A glycine ringed by aromatic side chains is the most distinctive residue of this site on a Sphingomonas ATPase. Having no side chain, it leaves a hollow where a binder can reach the target's backbone. None of these binders has been made or assayed, so all structures and binding effects are predictions.

The target sequence is MAEAATQIRVPVERTAPDAIRLERLLDAPVEKVWRYLTEAELRSQWFMGGTDATGVGEFDLLVDHDRLSDEAVPYPESYASFKGATWTEKVIRFEPPRLLETTFQSGKNGTVKYELFPEGERTRLVLTHGGITSGTGAQDFGSGWNSHLTVLEERLAGRGVKNFWALHARSKEAVAKALAAQA

The starting minibinder, 72 residues long, is VSRAEVAKATEDLMAKLFSFLFGGADPEDELARAVQKYYKVLKEAFEGSPSESFSSDEVKEAVRMSKILVSQ

That glycine is the target's Gly144. From helix 1 of the binder, Phe22 makes a backbone hydrogen bond to it and another to target His168, while its ring sits among target Phe104, Phe141, Trp145 and His148. Binder Met14, Leu17, Phe18 and Leu21 cover a neighbouring patch around target Tyr79, Phe82 and Trp87, and helix 2 passes target Ser78 and Ser81. Each trial is compared with the working design, meaning the best sequence so far.

Trial 1 is K43Y, and the predicted binding call is no change. Binder Lys43, on helix 2, only grazes target Ser81, and tyrosine finds no lasting partner there. The lysine stays.

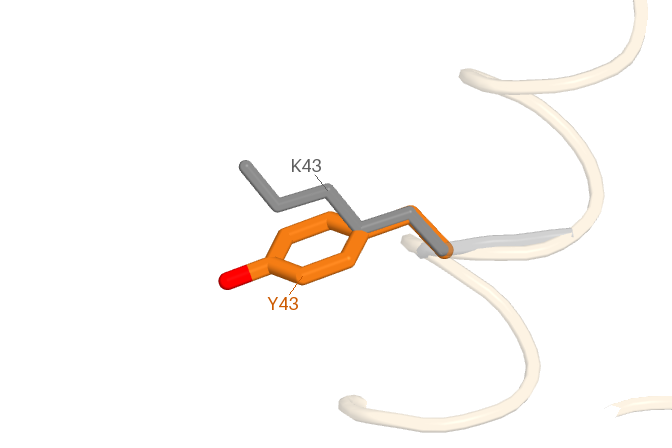
K43Y, with the old binder laid onto the new pose, shows the old side chain in gray and the new in orange, while target residues, blue in these close-ups, are too distant to be drawn. The close-ups each come from a single predicted structure, whose polar contacts are dashed; the text goes by what most predictions agree on, which may be fewer bonds.

In trial 2, F22V is expected to leave the binder holding the target less tightly. The variant has no reliable pose, but valine is plausibly too short to fill the aromatic pocket that phenylalanine occupies.

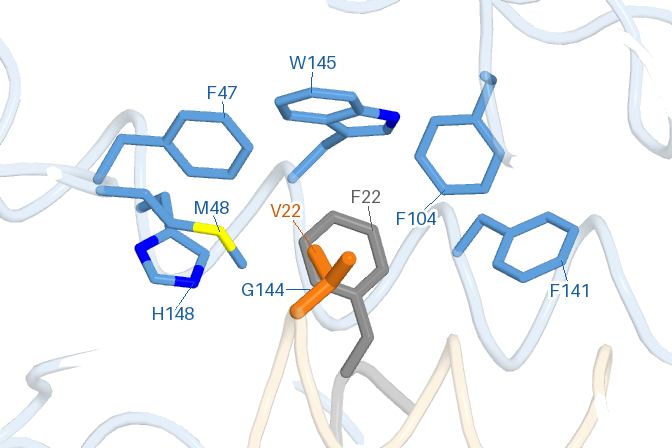
F22V among target Phe104, Phe141, Gly144 and Trp145.

With F22N installed in trial 3, the binder is predicted to prove far inferior. Again the pose is uncertain. Asparagine is both smaller and polar, so it probably gives up the ring's packing and pays to shed water as well.

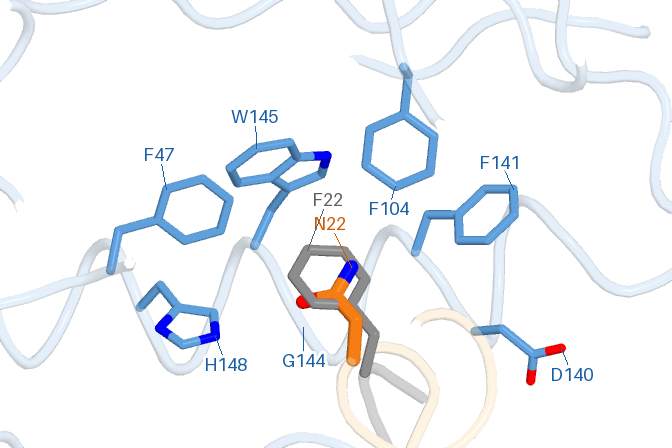
F22N beside target Phe104, Asp140, Gly144 and His148.

Trial 4 is F22I, and the computed call is a loss. No dependable placement emerges, but the result suggests that hydrophobicity alone is insufficient: a branched aliphatic group cannot copy a broad, flat ring.

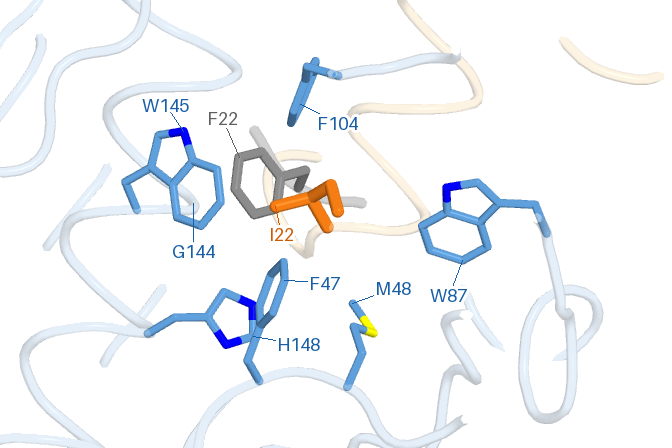
F22I near target Phe47, Met48, Phe104 and Trp145.

Trial 5 pairs F22H with Q36K, and is expected to loosen binding greatly. Histidine offers the pocket a smaller, more polar ring, while lysine replaces a binder glutamine that rests on target Ser78 and hydrogen-bonds to Ser81. The pose is unresolved, and the two effects cannot be separated.

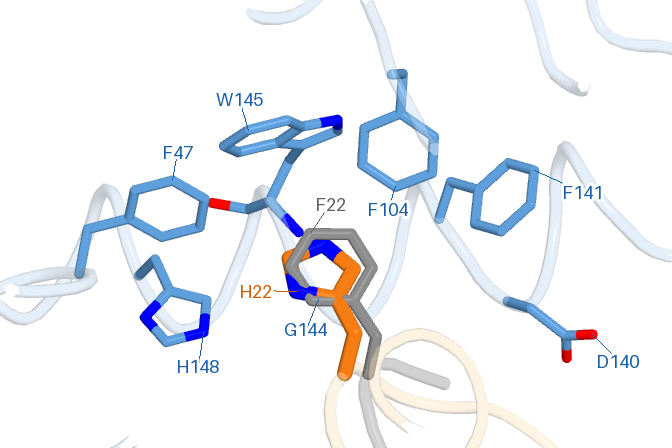
F22H among target Phe104, Phe141, Gly144 and His148.

With Y39Q in trial 6, the modelled binder proves much inferior. Binder Tyr39, on helix 2, only brushes target Ser81, Phe82 and Ala85, and the variant cannot be placed reliably. Such light contacts do not explain the drop, though the ring may help brace the binder's helices.

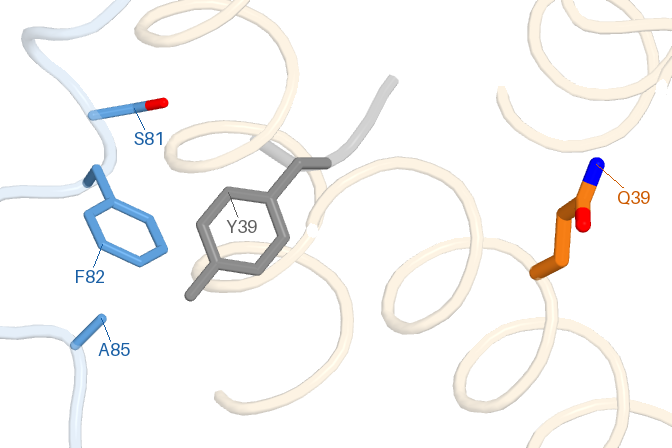
Y39Q, laid onto the earlier design's pose, beside target Ser81, Phe82 and Ala85.

For R33A, trial 7, the predicted call is a large loss. Binder Arg33, also on helix 2, hardly reaches target Ser78, and the alanine variant has no trustworthy pose, so the contacts leave this unexplained. The starting sequence is still the working design.

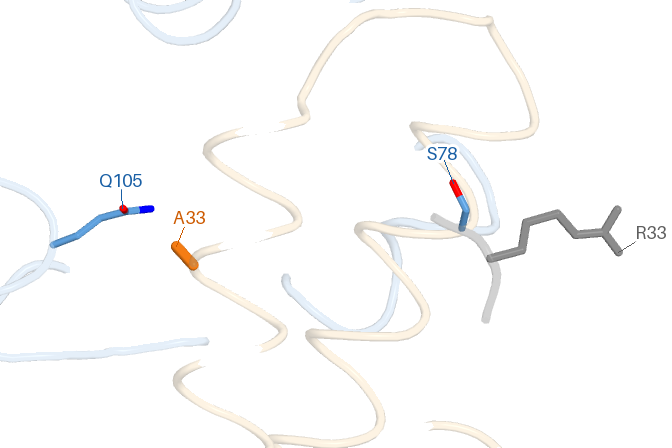
R33A, laid onto the earlier design's pose, with target Ser78 and Gln105.

In trial 8, A15F is expected to leave the binder holding on far more tightly. Binder Ala15, on helix 1, offers only a backbone hydrogen bond to target Gln105. Phenylalanine keeps that bond and lies against target Trp87, Gln105, Ser106 and Lys108, probably covering surface that a methyl group leaves open. Among other adjustments, binder Glu11 gains a salt bridge to target Lys108. A15F is carried forward.

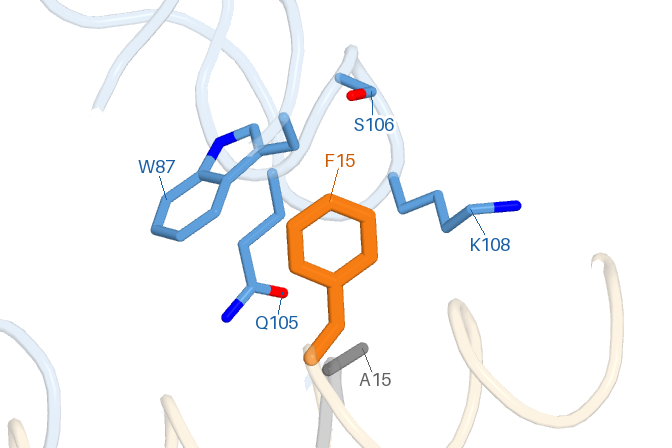
A15F with target Trp87, Gln105, Ser106 and Lys108.

With L17V and F22N installed in trial 9, the binder is predicted to be far inferior. Binder Val17 still meets target Tyr79 and Phe82, as leucine does, but Asn22 retains only target Gly144, losing the aromatic walls and both backbone hydrogen bonds. Given trial 3, F22N is the likely main cause.

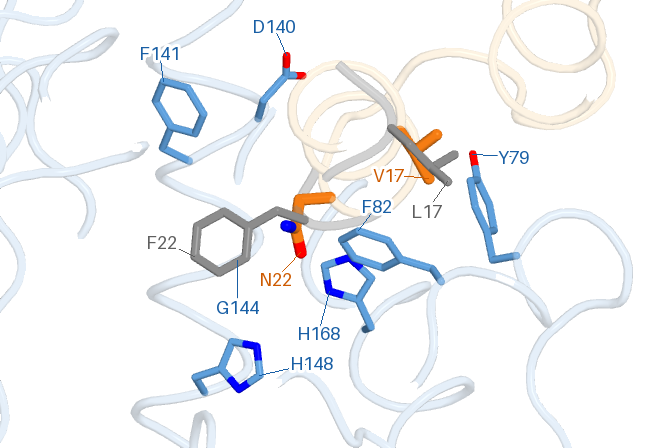
F22N and L17V with target Tyr79, Phe82, Phe141, Gly144 and His168.

Trial 10 combines M14K and L31R, and the computed call is no change. Like methionine, binder Lys14 lies along target Phe82, Ala85 and Trp87, and it adds a hydrogen bond to the backbone of target Thr86. Its long hydrocarbon stem presumably stands in for methionine. Binder position 31, on helix 2, makes no lasting target contact either way. Neither mutation is kept.

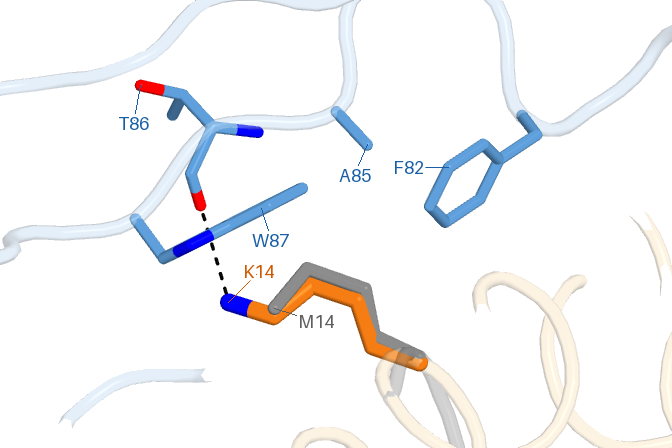
M14K beside target Phe82, Ala85, Thr86 and Trp87.

In trial 11, Y39N is expected to weaken binding greatly. Binder Tyr39 rests on target Ser81 in the working design, whereas asparagine loses touch. The pose shifts, and binder Met14, Leu17 and Pro27 each lose some packing, which fits the idea that the tyrosine helps position the wider interface.

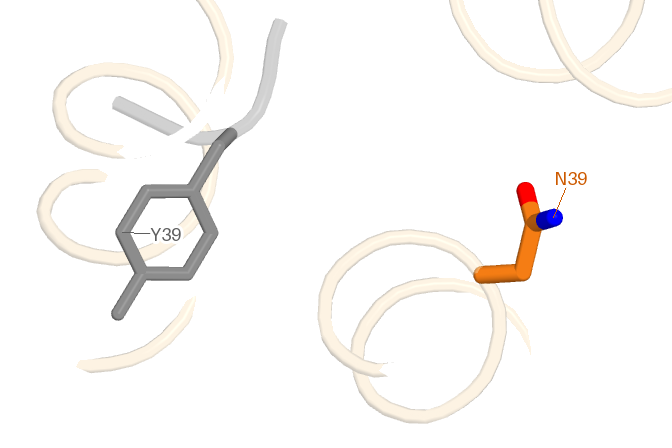
Y39N, with the old binder laid onto the new pose and no target residue near enough to draw.

With F20I in trial 12, the modelled binder proves superior. Binder Phe20, on helix 1, now only skims target Tyr79, whereas isoleucine settles against it, perhaps because its compact shape fits better beside that ring. Binder Gln36 also gains hydrogen bonds to the target backbone, while Lys43 loses one. F20I joins the working design.

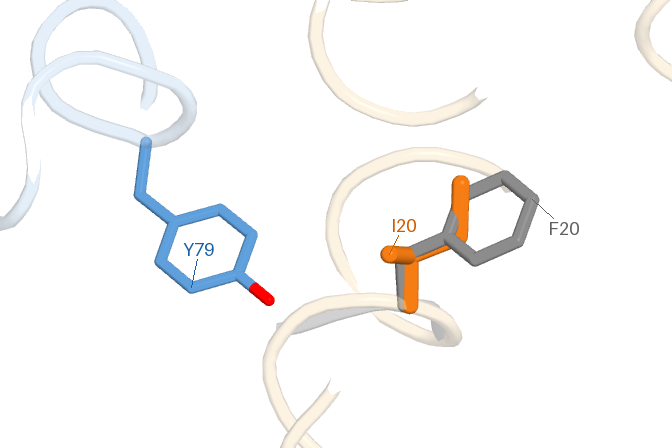
F20I next to target Tyr79.

Trial 13 is M14D, and the predicted call is a loss. Methionine's packing against target Phe82, Ala85 and Trp87 dwindles to a faint touch on Phe82. Unlike lysine, aspartate has no long stem, so it probably brings charge to this nonpolar patch without covering it.

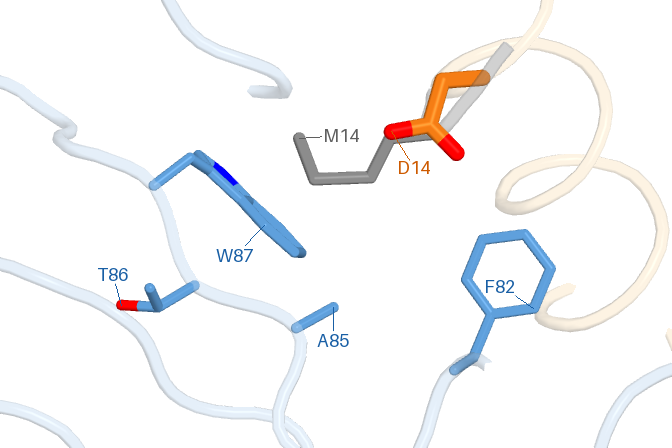
M14D with target Phe82, Ala85, Thr86 and Trp87.

In trial 14, A25E with Y39Q is expected to leave binding far looser. The backbone of binder loop residue 25 switches its hydrogen bond from target Tyr79 to Asp140, binder residue 39 loses target Ser81, and the pose moves. Y39Q alone is very costly in trial 6, so it may suffice here, and the share due to A25E is unknown.

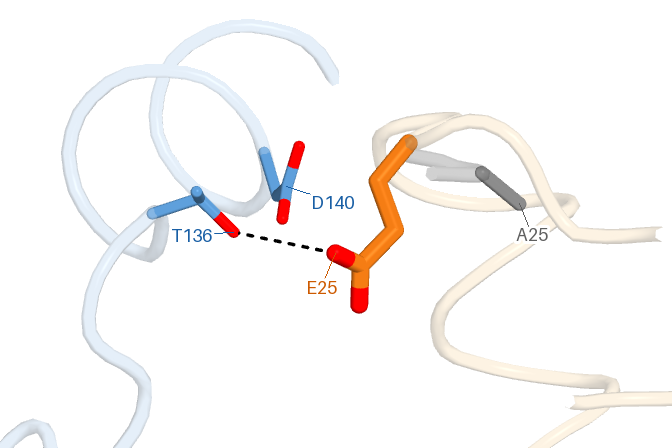
A25E, with the old binder laid onto the new pose, near target Thr136 and Asp140.

With F18K installed in trial 15, the binder is predicted to be about equivalent. Binder Phe18 contacts target Met48, Phe82, Trp87, Phe104 and Gln105, of which lysine keeps Phe82 and Trp87. Lysine can sit favorably against aromatic rings, but the contacts do not fully explain this tolerance. Phenylalanine stays.

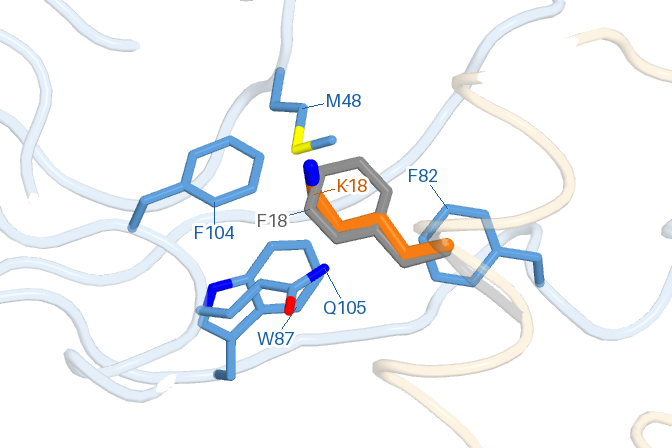
F18K among target Met48, Phe82, Trp87, Phe104 and Gln105.

Trial 16 brings A32V and Q36G to helix 2, and the computed call is a gain. Binder Val32 presses against target Tyr79, which alanine scarcely reaches, while Gly36 gives up glutamine's hydrogen bonds along the target stretch from Glu77 to Ser81. Binder Pro27 now also meets Tyr79, and binder Lys43 bonds to the backbone of target Ser81 and Lys83, although the Glu11 salt bridge and the Phe15 backbone bond are lost. Less bulk at 36 may let the helix settle around Tyr79, but neither mutation is tried alone. Both are carried forward.

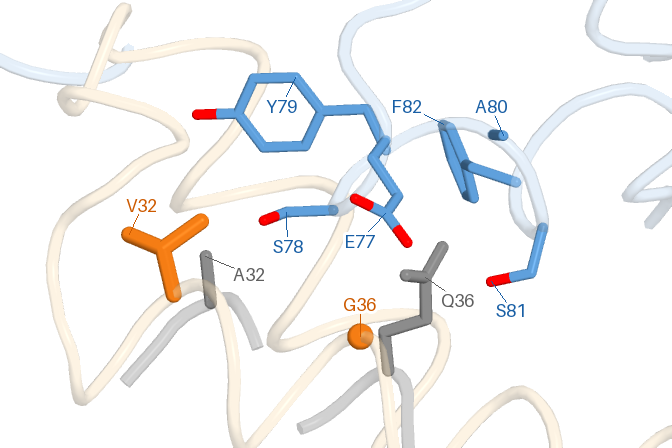
Q36G and A32V along target Glu77 to Phe82.

In trial 17, K40N is expected to leave binding about as tight. Lysine and asparagine at this helix 2 position both rest on target Ser81, suggesting that the contact needs no charge. The working design keeps Lys40.

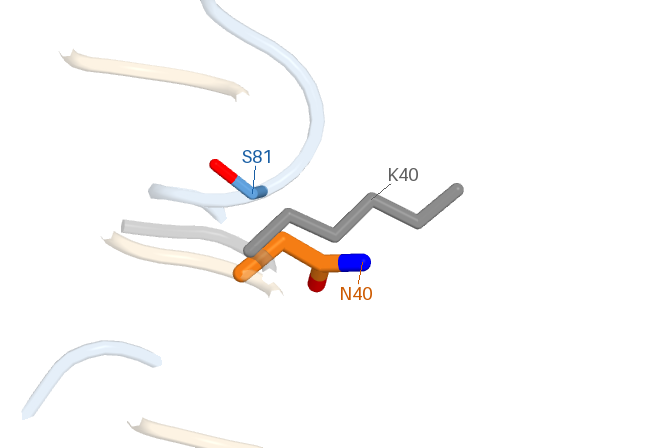
K40N beside target Ser81.

With F15Y and G36R in trial 18, the modelled binder proves far inferior. Binder Tyr15 hydrogen-bonds to target Ser106 but loses phenylalanine's contact with Trp87, and binder Arg36 puts bulk against target Ser78, which glycine only grazes. Binder Met14, Leu17 and Phe18 each lose some packing. Either mutation could be disturbing the fit, and neither is kept.

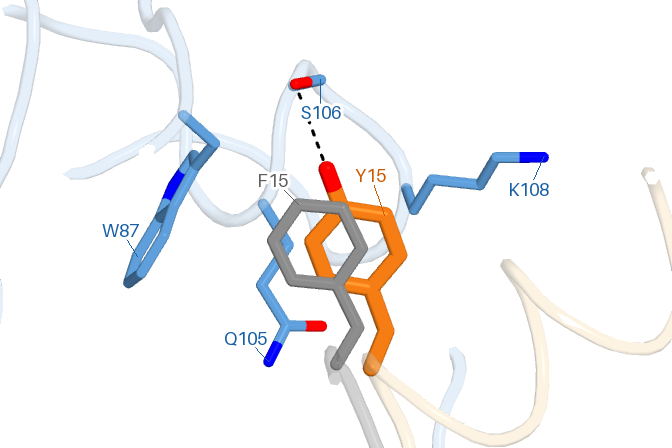
F15Y with target Trp87, Gln105, Ser106 and Lys108.

The best design overall carries A15F, F20I, A32V and Q36G, and is predicted to bind far better than the start, with a confidently modelled interface. Its sequence is VSRAEVAKATEDLMFKLFSILFGGADPEDELVRAVGKYYKVLKEAFEGSPSESFSSDEVKEAVRMSKILVSQ

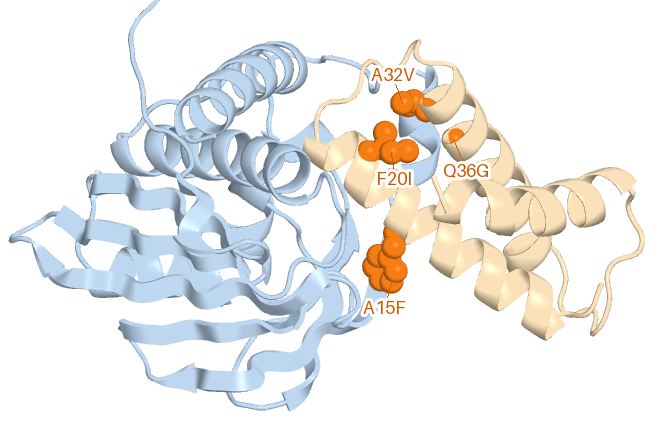
The whole final complex, with the target pale blue, the binder pale orange and the side chains that differ from the start as orange spheres.

Against this target, the predictions favor a largely hydrophobic face on binder helix 1. Phe22 fills the pocket over target Gly144, and Phe15 covers target Trp87 and the nearby loop. Binder Leu17, Ile20 and Leu21 gather around target Tyr79, joined by Pro27 from the loop. Binder position 14 seems to need a long side chain with a nonpolar stem, and position 18 accepts lysine as well as phenylalanine. On helix 2, the predictions favor Val32 paired with Gly36, and keeping Arg33 and Tyr39 despite their sparse contacts, while positions 40 and 43 tolerate the replacements tried. They argue against smaller or more polar residues at 22, aspartate at 14, alanine at 33, amide side chains at 39, and tyrosine at 15 combined with arginine at 36.